Designing an antibody Fv against RsfS

How does a binder cover a surface where greasy and aromatic side chains lie beside acidic ones? The first kind gain from burial, while the second need water or a polar partner. That was the problem posed by this site on the bacterial ribosomal silencing factor RsfS. Every structure and every effect on binding described here was computed, not measured.

The target sequence: MQPDNLQQFIIQKIEDIKGKDIVTLDVRGKSSITDYMIICTGTSNRHVSSIADNIIEEAKKAGLLVLGSEGQADADWIVVDLDNVIVHVMQEESRQLYELEKLWG

The starting Fv: VH: EVQLVQSGAEVKKPGESLKISCKGSGYLFEYHKMGWVRQMPGKGLEWMGDIDVLKSETTYSEKFKVQVTISADKSISTAYLQWSSLKASDTAMYYCARGSFLSALKSKYYLEYWGQGTLVTVSS VL: DIVMTQTPLSLSVTPGQPASISCRSSQSLLDSDGINYLHWYLQKPGQSPQLLIYKASNRFSGVPDRFSGSGSGTDFTLKISRVEAEDVGVYYCSQSLQYPLTFGQGTKVEIK

In silico complex, binder last:
């Protein structure tokens, strides 16, 4: 899948499960581990888990490489590593504390 | 596979400086705190402090706050523990340990994976 | 600082028999989120510590189901249903409710 289509695909999967406040960051030249980051907000542990699970399941169905994910135990912040894109699914408190947009924007 | 590989054993004299290292691999280094734990000969475990690599933020046990410096270099996935002036009472085993995935609940992590330890011996 | 007190400090067990280790904290480890921030580690002879149980009752990956954790608030228990030779070592409880993180003094488990 081409880079532009990958980001749009992921954004759609977040929207399908009603993820909020979606932001895309171009981190090329800033990060050594990925090209783009997508950040969104879930309203509960369960919602964060549902968004992340949907991204993983739909990415696999589409033949995309899923390198891994972390954070499921507490689910206040889950990271999905799709190689060229890392997706951050966060509750508001974690998102405000870490300010990834400021860190990578 | 998550691995934490620490630098080798050290034999030092009082007053000397020292910096020991802990290299993490097999995981997203920045997304887990790195803690440091001391074990004096024949004694239990003491938490010394940690670093939140993503925020570049350190927290110290008050006992160790002025004794050591904790740091990290995310470009090589390595955490450090250093002394500017060693004392004989610093003779101990030092472990690095990777915390659970980052959360907004600062202290509320557990130490999932541990390095092999670095034995530091300080004697005149 | 939250003080963690383990009993017994030493335990000698016949192979195949159960073992139980108690951990008491100087204040409740039950947070407003309903979670007890109490963890158990094992340090086998000559090895680094390893995580066994997190958040009072959850077994870490690869930990055999003969290990179980229970308790809440200030009183916690680690149980080994049938002690095996590889279970020897020093067991530590630890709290992470607040900084600084603190450990119990350890319980040495040996085989008779």
């Amino acid at each position: 899948m081409q880079p532009d289509n990958l980001q749009q695909f992921i954004i759609q999967k977040i929207e399908d499960i009603k993820g909020k406040d979606i932001v895309t960051l171009d981190v090329r030249g800033k990060s050594s581990i990925t090209d783009y980051m997508i950040i969104c907000t879930g309203t509960s542990n369960r919602h964060v888990s549902s968004i992340a699970d949907n991204i993983i399941e739909e990415a696999k169905k589409a033949g995309l490489l899923v390198l891994g994910s972390e954070g499921q135990a507490d689910a206040d912040w889950i990271v999905v590593d799709l190689d060229n894109v890392i997706v951050h699914v966060m509750q508001e408190e974690s998102r405000q504390l870490y300010e990834l947009e400021k860190l990578w924007g | 596979e998550v691995q934490l590989v620490q630098s080798g054993a050290e034999v030092k004299k009082p007053g000397e400086s020292l910096k020991i290292s802990c290299k993490g691999s097999g995981y997203l280094f920045e997304y887990h705190k790195m803690g440091w734990v001391r074990q004096m000969p024949g004694k239990g475990l003491e938490w010394m402090g940690d670093i939140d690599v993503l925020k570049s933020e350190t927290t110290y046990s008050e006992k160790f706050k002025v004794q050591v410096t904790i740091s990290a270099d995310k470009s090589i996935s390595t955490a450090y523990l250093q002394w500017s002036s060693l004392k004989a009472s610093d003779t101990a085993m030092y472990y690095c340990a990777r915390g659970s995935f980052l959360s907004a609940l600062k202290s509320k992590y557990y130490l999932e994976y541990w390095g092999q330890g670095t034995l530091v011996t300080v004697s005149s | 600082d939250i003080v963690m007190t383990q009993t017994p400090l030493s335990l000698s067990v016949t192979p195949g028999q159960p073992a139980s280790i108690s951990c008491r904290s100087s204040q409740s480890l039950l947070d407003s989120d309903g979670i007890n921030y109490l963890h158990w580690y094992l340090q086998k002879p000559g090895q680094s510590p390893q995580l066994l149980i997190y958040k009072a009752s959850n077994r870490f990956s690869g930990v055999p189901d003969r290990f179980s954790g229970s308790g809440s608030g200030t009183d916690f228990t680690l149980k080994i249903s049938r002690v095996e030779a590889e279970d020897v070592g020093v067991y530590y409880c630890s709290q992470s409710l607040q900084y600084p993180l603190t450990f119990g003094q350890g319980t040495k488990v040996e085989i008779k």

Binder residues carry the label VH or VL, and unlabelled residues are the target's. Numbering runs sequentially along each chain, not by an antibody scheme.

1. The VH p.Tyr31Trp candidate was built from the starting design, and it was predicted to be by far the weaker binder. In CDR-H1, the tyrosine had rested against Trp77, Val79 and His88 and hydrogen-bonded to His88. The tryptophan could not be placed reliably, so a poor fit of the larger ring was only a guess.

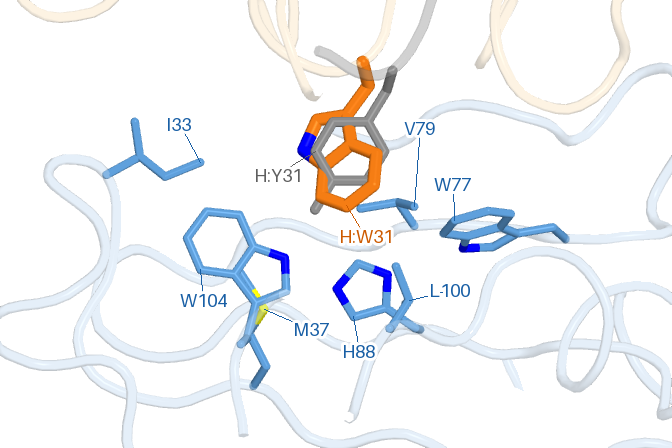
VH p.Tyr31Trp, with the old side chain in gray, the new one in orange, and target residues including Trp77, Val79 and His88 in blue. In every panel, a dashed line is a polar contact in that particular model; the text follows the consensus of the predictions, so the two can differ.

2. For VH p.Tyr27Asn, binding was predicted to improve, and this candidate became the running best. The CDR-H1 tyrosine had no lasting contact, whereas the asparagine hydrogen-bonded to the Leu67 backbone. Nearby, VH Leu28 gained Glu70 and Asp81, and VH Glu30 reached Ile33, though some CDR-H2 and CDR-H3 contacts were lost. A small polar side chain may have let the loop settle closer.

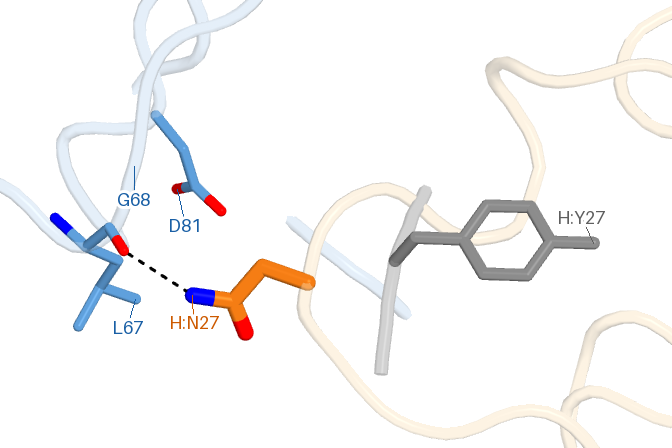
VH p.Tyr27Asn with target Leu67, Gly68 and Asp81.

3. Together, VH p.Tyr31Phe, VH p.Ala104Pro and VH p.Tyr110Arg rendered the Fv a less potent binder in the prediction. Phenylalanine touched Ile33 and His88 but gave up Trp77, Val79 and the hydrogen bond. In CDR-H3, proline kept alanine's contacts and arginine formed a salt bridge with Asp74. The missing hydroxyl was a plausible cost, but no candidate isolated it.

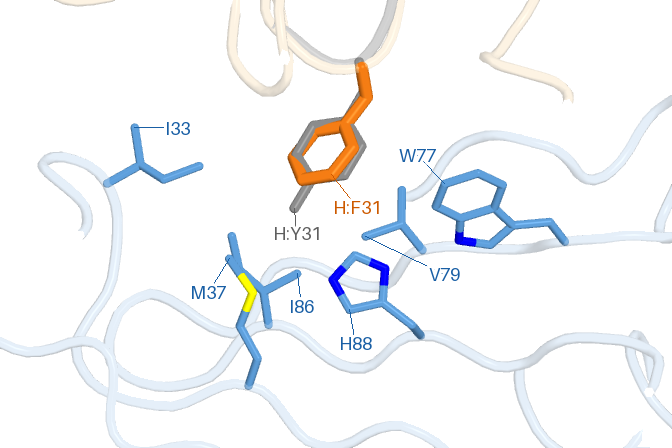
VH p.Tyr31Phe with target Ile33, Trp77, Val79 and His88.

4. Made from the running best, the VH p.Phe101Ile candidate was the weaker binder as modelled. The CDR-H3 phenylalanine had spanned Glu70, Gly71, Trp77 and Val79, while isoleucine reached only Glu70 and Gly71. In this setting, the broad ring seemed to cover the hydrophobic patch better.

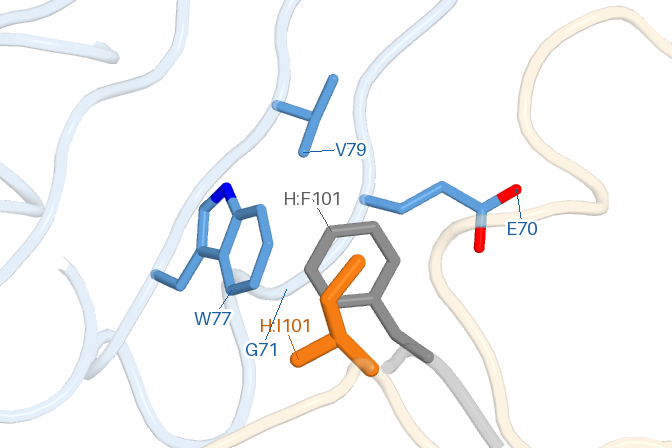
VH p.Phe101Ile with target Glu70, Gly71, Trp77 and Val79.

5. With VH p.Tyr110Arg alone, predicted binding deteriorated. Arginine paired with Asp74 where tyrosine had no stable partner, and VH Arg98 paired with Glu70. However, CDR-H1 lost packing against Asp81, Ile33 and Val79. Salt bridges compete with water, and these may not have repaid that loss.

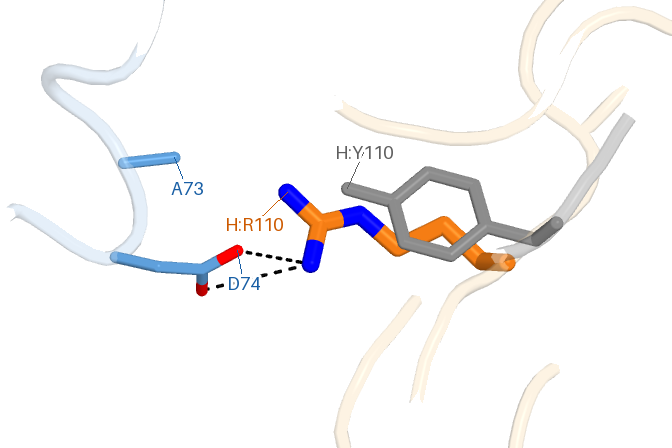
VH p.Tyr110Arg with target Ala73 and Asp74.

6. VH p.Arg98His left the Fv far less potent in computed binding. The arginine, at the base of CDR-H3, had only grazed Glu70, and histidine made no persistent contact. CDR-H2 also lost contacts with Tyr98 and Leu103. So faint a direct contact hardly explained the drop; perhaps the arginine supported the loops or offset the site's negative charge.

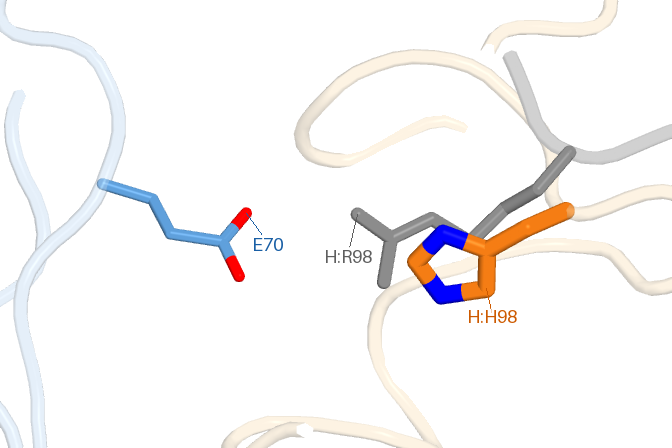
VH p.Arg98His with target Glu70.

7. A candidate adding VH p.Ala104Pro, VH p.Tyr110Arg and VL p.Leu97Tyr to the running best was predicted to be the weaker binder. Alanine had lain against Ser94, Leu97 and Tyr98, whereas proline met Asp76 and Glu93. Arginine again paired with Asp74, and CDR-H1 again lost packing. VL position 97, in CDR-L3, engaged the target with neither side chain.

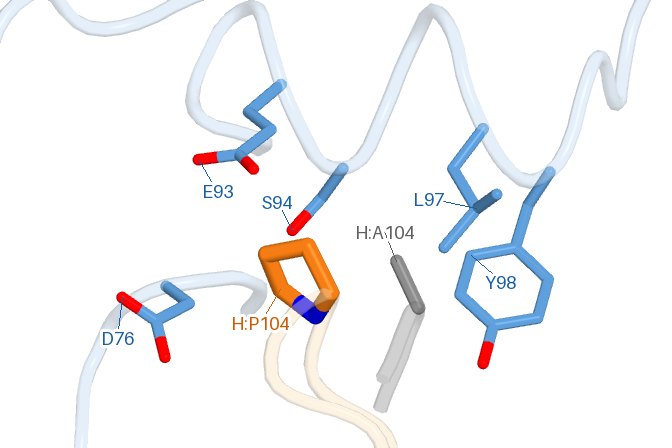
VH p.Ala104Pro with target Asp76, Glu93, Ser94, Leu97 and Tyr98.

8. For VH p.Leu54Val, modelled binding deteriorated sharply. The CDR-H2 leucine had nestled among Tyr98, Leu103 and Trp104, but valine kept only Tyr98, and CDR-H1 contacts shifted as well. Valine is one carbon shorter and probably lacked the reach for this hydrophobic cluster.

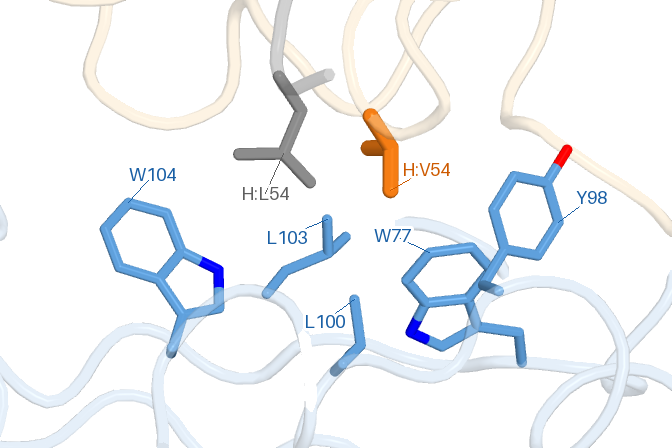
VH p.Leu54Val with target Trp77, Tyr98, Leu103 and Trp104.

9. VH p.Ser103Leu made the Fv a much less potent binder, according to the prediction. The CDR-H3 serine had merely brushed Asp76 and Tyr98. Leucine lay against Trp77 and Tyr98, and its backbone hydrogen-bonded to Tyr98. Yet VH Lys55 traded its bond to the Tyr98 backbone for one to the Leu97 backbone, and CDR-H1 lost packing against Asp81 and Ile33. The added bulk may have displaced the other loops.

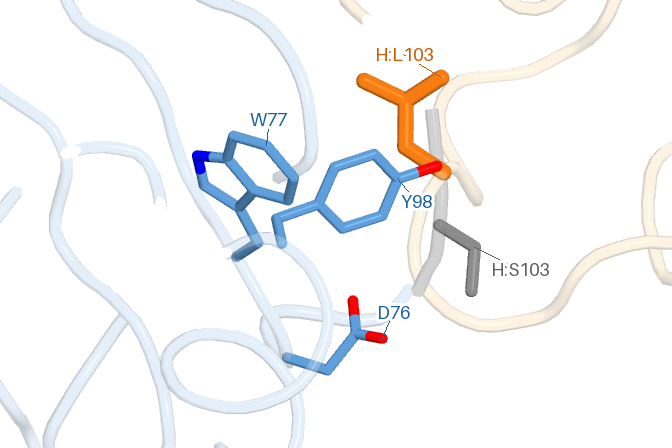
VH p.Ser103Leu with target Asp76, Trp77 and Tyr98.

10. VH p.Phe101His, VH p.Leu102Val and VH p.Ala104Val were built into the running best, giving a far weaker predicted binder. Histidine hydrogen-bonded to the Trp77 backbone but lost Val79. VH Val102 kept Trp77 and Tyr98, while VH Val104 exchanged Tyr98 for Glu93. A polar ring and two beta-branched residues may have suited the loop poorly, but their effects could not be separated.

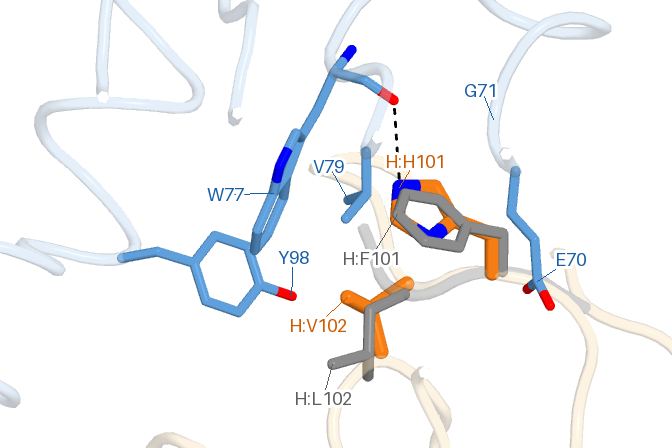
VH p.Phe101His and VH p.Leu102Val with target Glu70, Trp77, Val79 and Tyr98.

11. For VH p.Phe101Val, binding was expected to deteriorate. Valine retained Glu70, Gly71 and Trp77 but not Val79, and VH Tyr31 lost its hydrogen bond to His88. Like isoleucine, it apparently could not cover everything the ring had covered in this background.

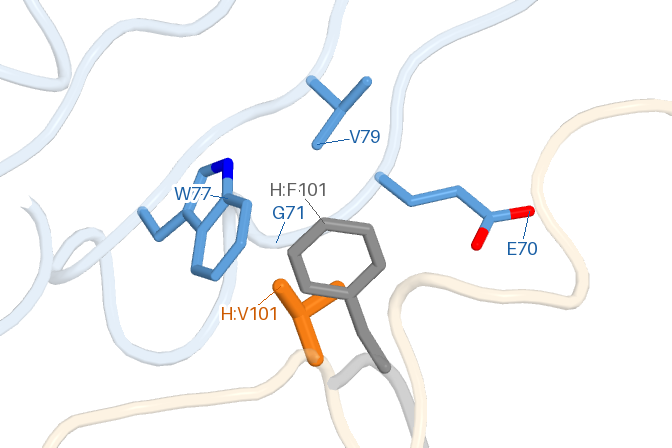
VH p.Phe101Val with target Glu70, Gly71, Trp77 and Val79.

12. Together, VH p.Phe101Ile, VH p.Ala104Pro and VH p.Tyr110Arg rendered the Fv a more potent predicted binder, and all three entered the running best. Isoleucine held only Glu70 and Gly71, proline lay along Glu93, Ser94 and Leu97, and arginine paired with Asp74. VH Arg98 bridged to Glu70, while VH Asn27 left Leu67 to touch Ile33 and hydrogen-bond to Asp81. Remember that the isoleucine and arginine swaps had each lost ground alone, and proline was never tried alone. The gain seemed to need the combination, perhaps through a stiffer loop, though the contacts did not settle why.

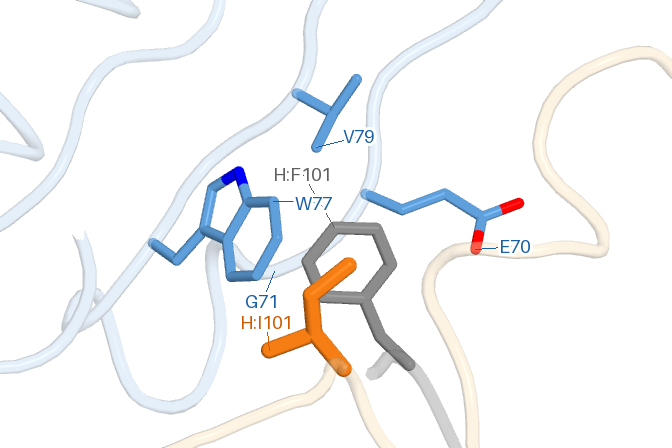
VH p.Phe101Ile with target Glu70, Gly71, Trp77 and Val79.

13. The VH p.Glu30Met candidate, built from that running best, was computed to be the stronger binder and was carried forward. The CDR-H1 glutamate had only skimmed Trp104, whereas methionine packed against it, and VH Ile101 now reached Val79. A flexible nonpolar side chain likely suited the indole better than a carboxylate did.

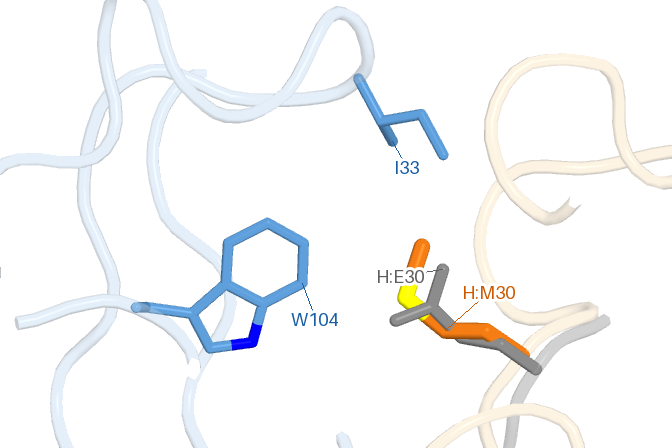
VH p.Glu30Met with target Ile33 and Trp104.

14. With VH p.Asn27Tyr, VH p.His32Tyr and VH p.Ile101His, predicted binding deteriorated greatly. The restored VH Tyr27 gave up Ile33 and Asp81 and scarcely reached Glu70. VH Tyr32 added a hydrogen bond to Glu70, and VH His101 exchanged Val79 for Trp77. Undoing the earlier asparagine swap may have contributed, but no single change could be blamed.

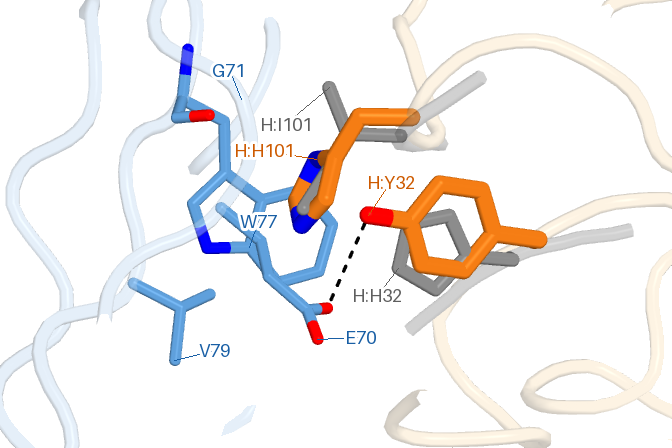
VH p.Ile101His and VH p.His32Tyr with target Glu70, Gly71, Trp77 and Val79.

15. VH p.Ile101Leu rendered the Fv about as potent a binder as before in the prediction, so the running best kept isoleucine. Leucine held Glu70 and Gly71 and touched Trp77 instead of Val79, apparently an even trade of hydrophobic contacts.

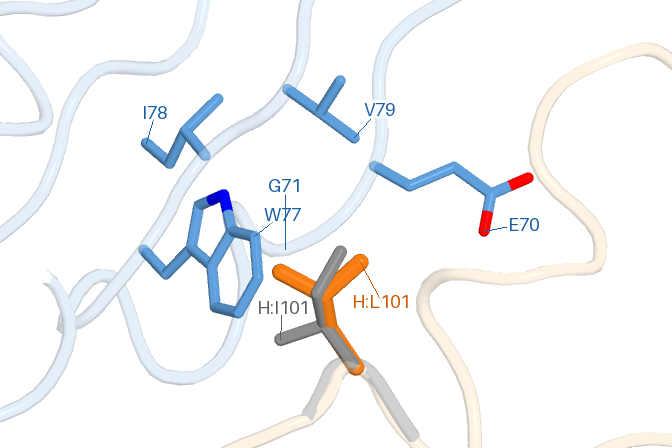
VH p.Ile101Leu with target Glu70, Gly71, Trp77 and Val79.

The best design overall was candidate 13, predicted to bind far better than the start. It carried VH p.Tyr27Asn, VH p.Glu30Met, VH p.Phe101Ile, VH p.Ala104Pro and VH p.Tyr110Arg.

Its sequence: VH: EVQLVQSGAEVKKPGESLKISCKGSGNLFMYHKMGWVRQMPGKGLEWMGDIDVLKSETTYSEKFKVQVTISADKSISTAYLQWSSLKASDTAMYYCARGSILSPLKSKYRLEYWGQGTLVTVSS VL: DIVMTQTPLSLSVTPGQPASISCRSSQSLLDSDGINYLHWYLQKPGQSPQLLIYKASNRFSGVPDRFSGSGSGTDFTLKISRVEAEDVGVYYCSQSLQYPLTFGQGTKVEIK

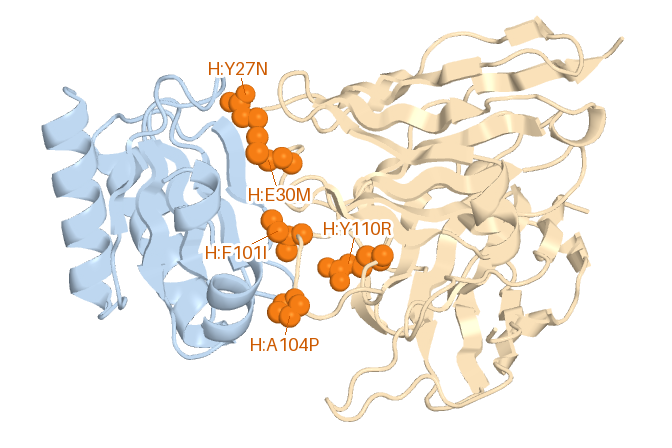
The final complex, with the target in pale blue, the binder in pale orange, and side chains that differ from the start as orange spheres.

So what did this target want? The predictions favored nonpolar cover over its hydrophobic residues, supplied by VH. That meant VH Tyr31 on Trp77 and Val79 with a hydrogen bond to His88, VH Leu54 and VH Leu102 on Trp77 and Tyr98, and VH Met30 on Trp104. Around these they favored polar partners: a small VH Asn27 for Asp81, VH Arg98 for Glu70, and VH Arg110 alongside VL Lys55 for Asp74. VH Arg110 paid off only together with VH Ile101 and VH Pro104. VH position 101 called for a sizeable hydrophobic side chain, phenylalanine in the original loop and isoleucine or leucine in the remodelled one.

The predictions argued against enlarging VH Tyr31 or VH Ser103, shortening VH Leu54, or replacing VH Arg98 with histidine. They also argued against judging a swap by its own new contacts, since a gain in one loop often came with a loss in another.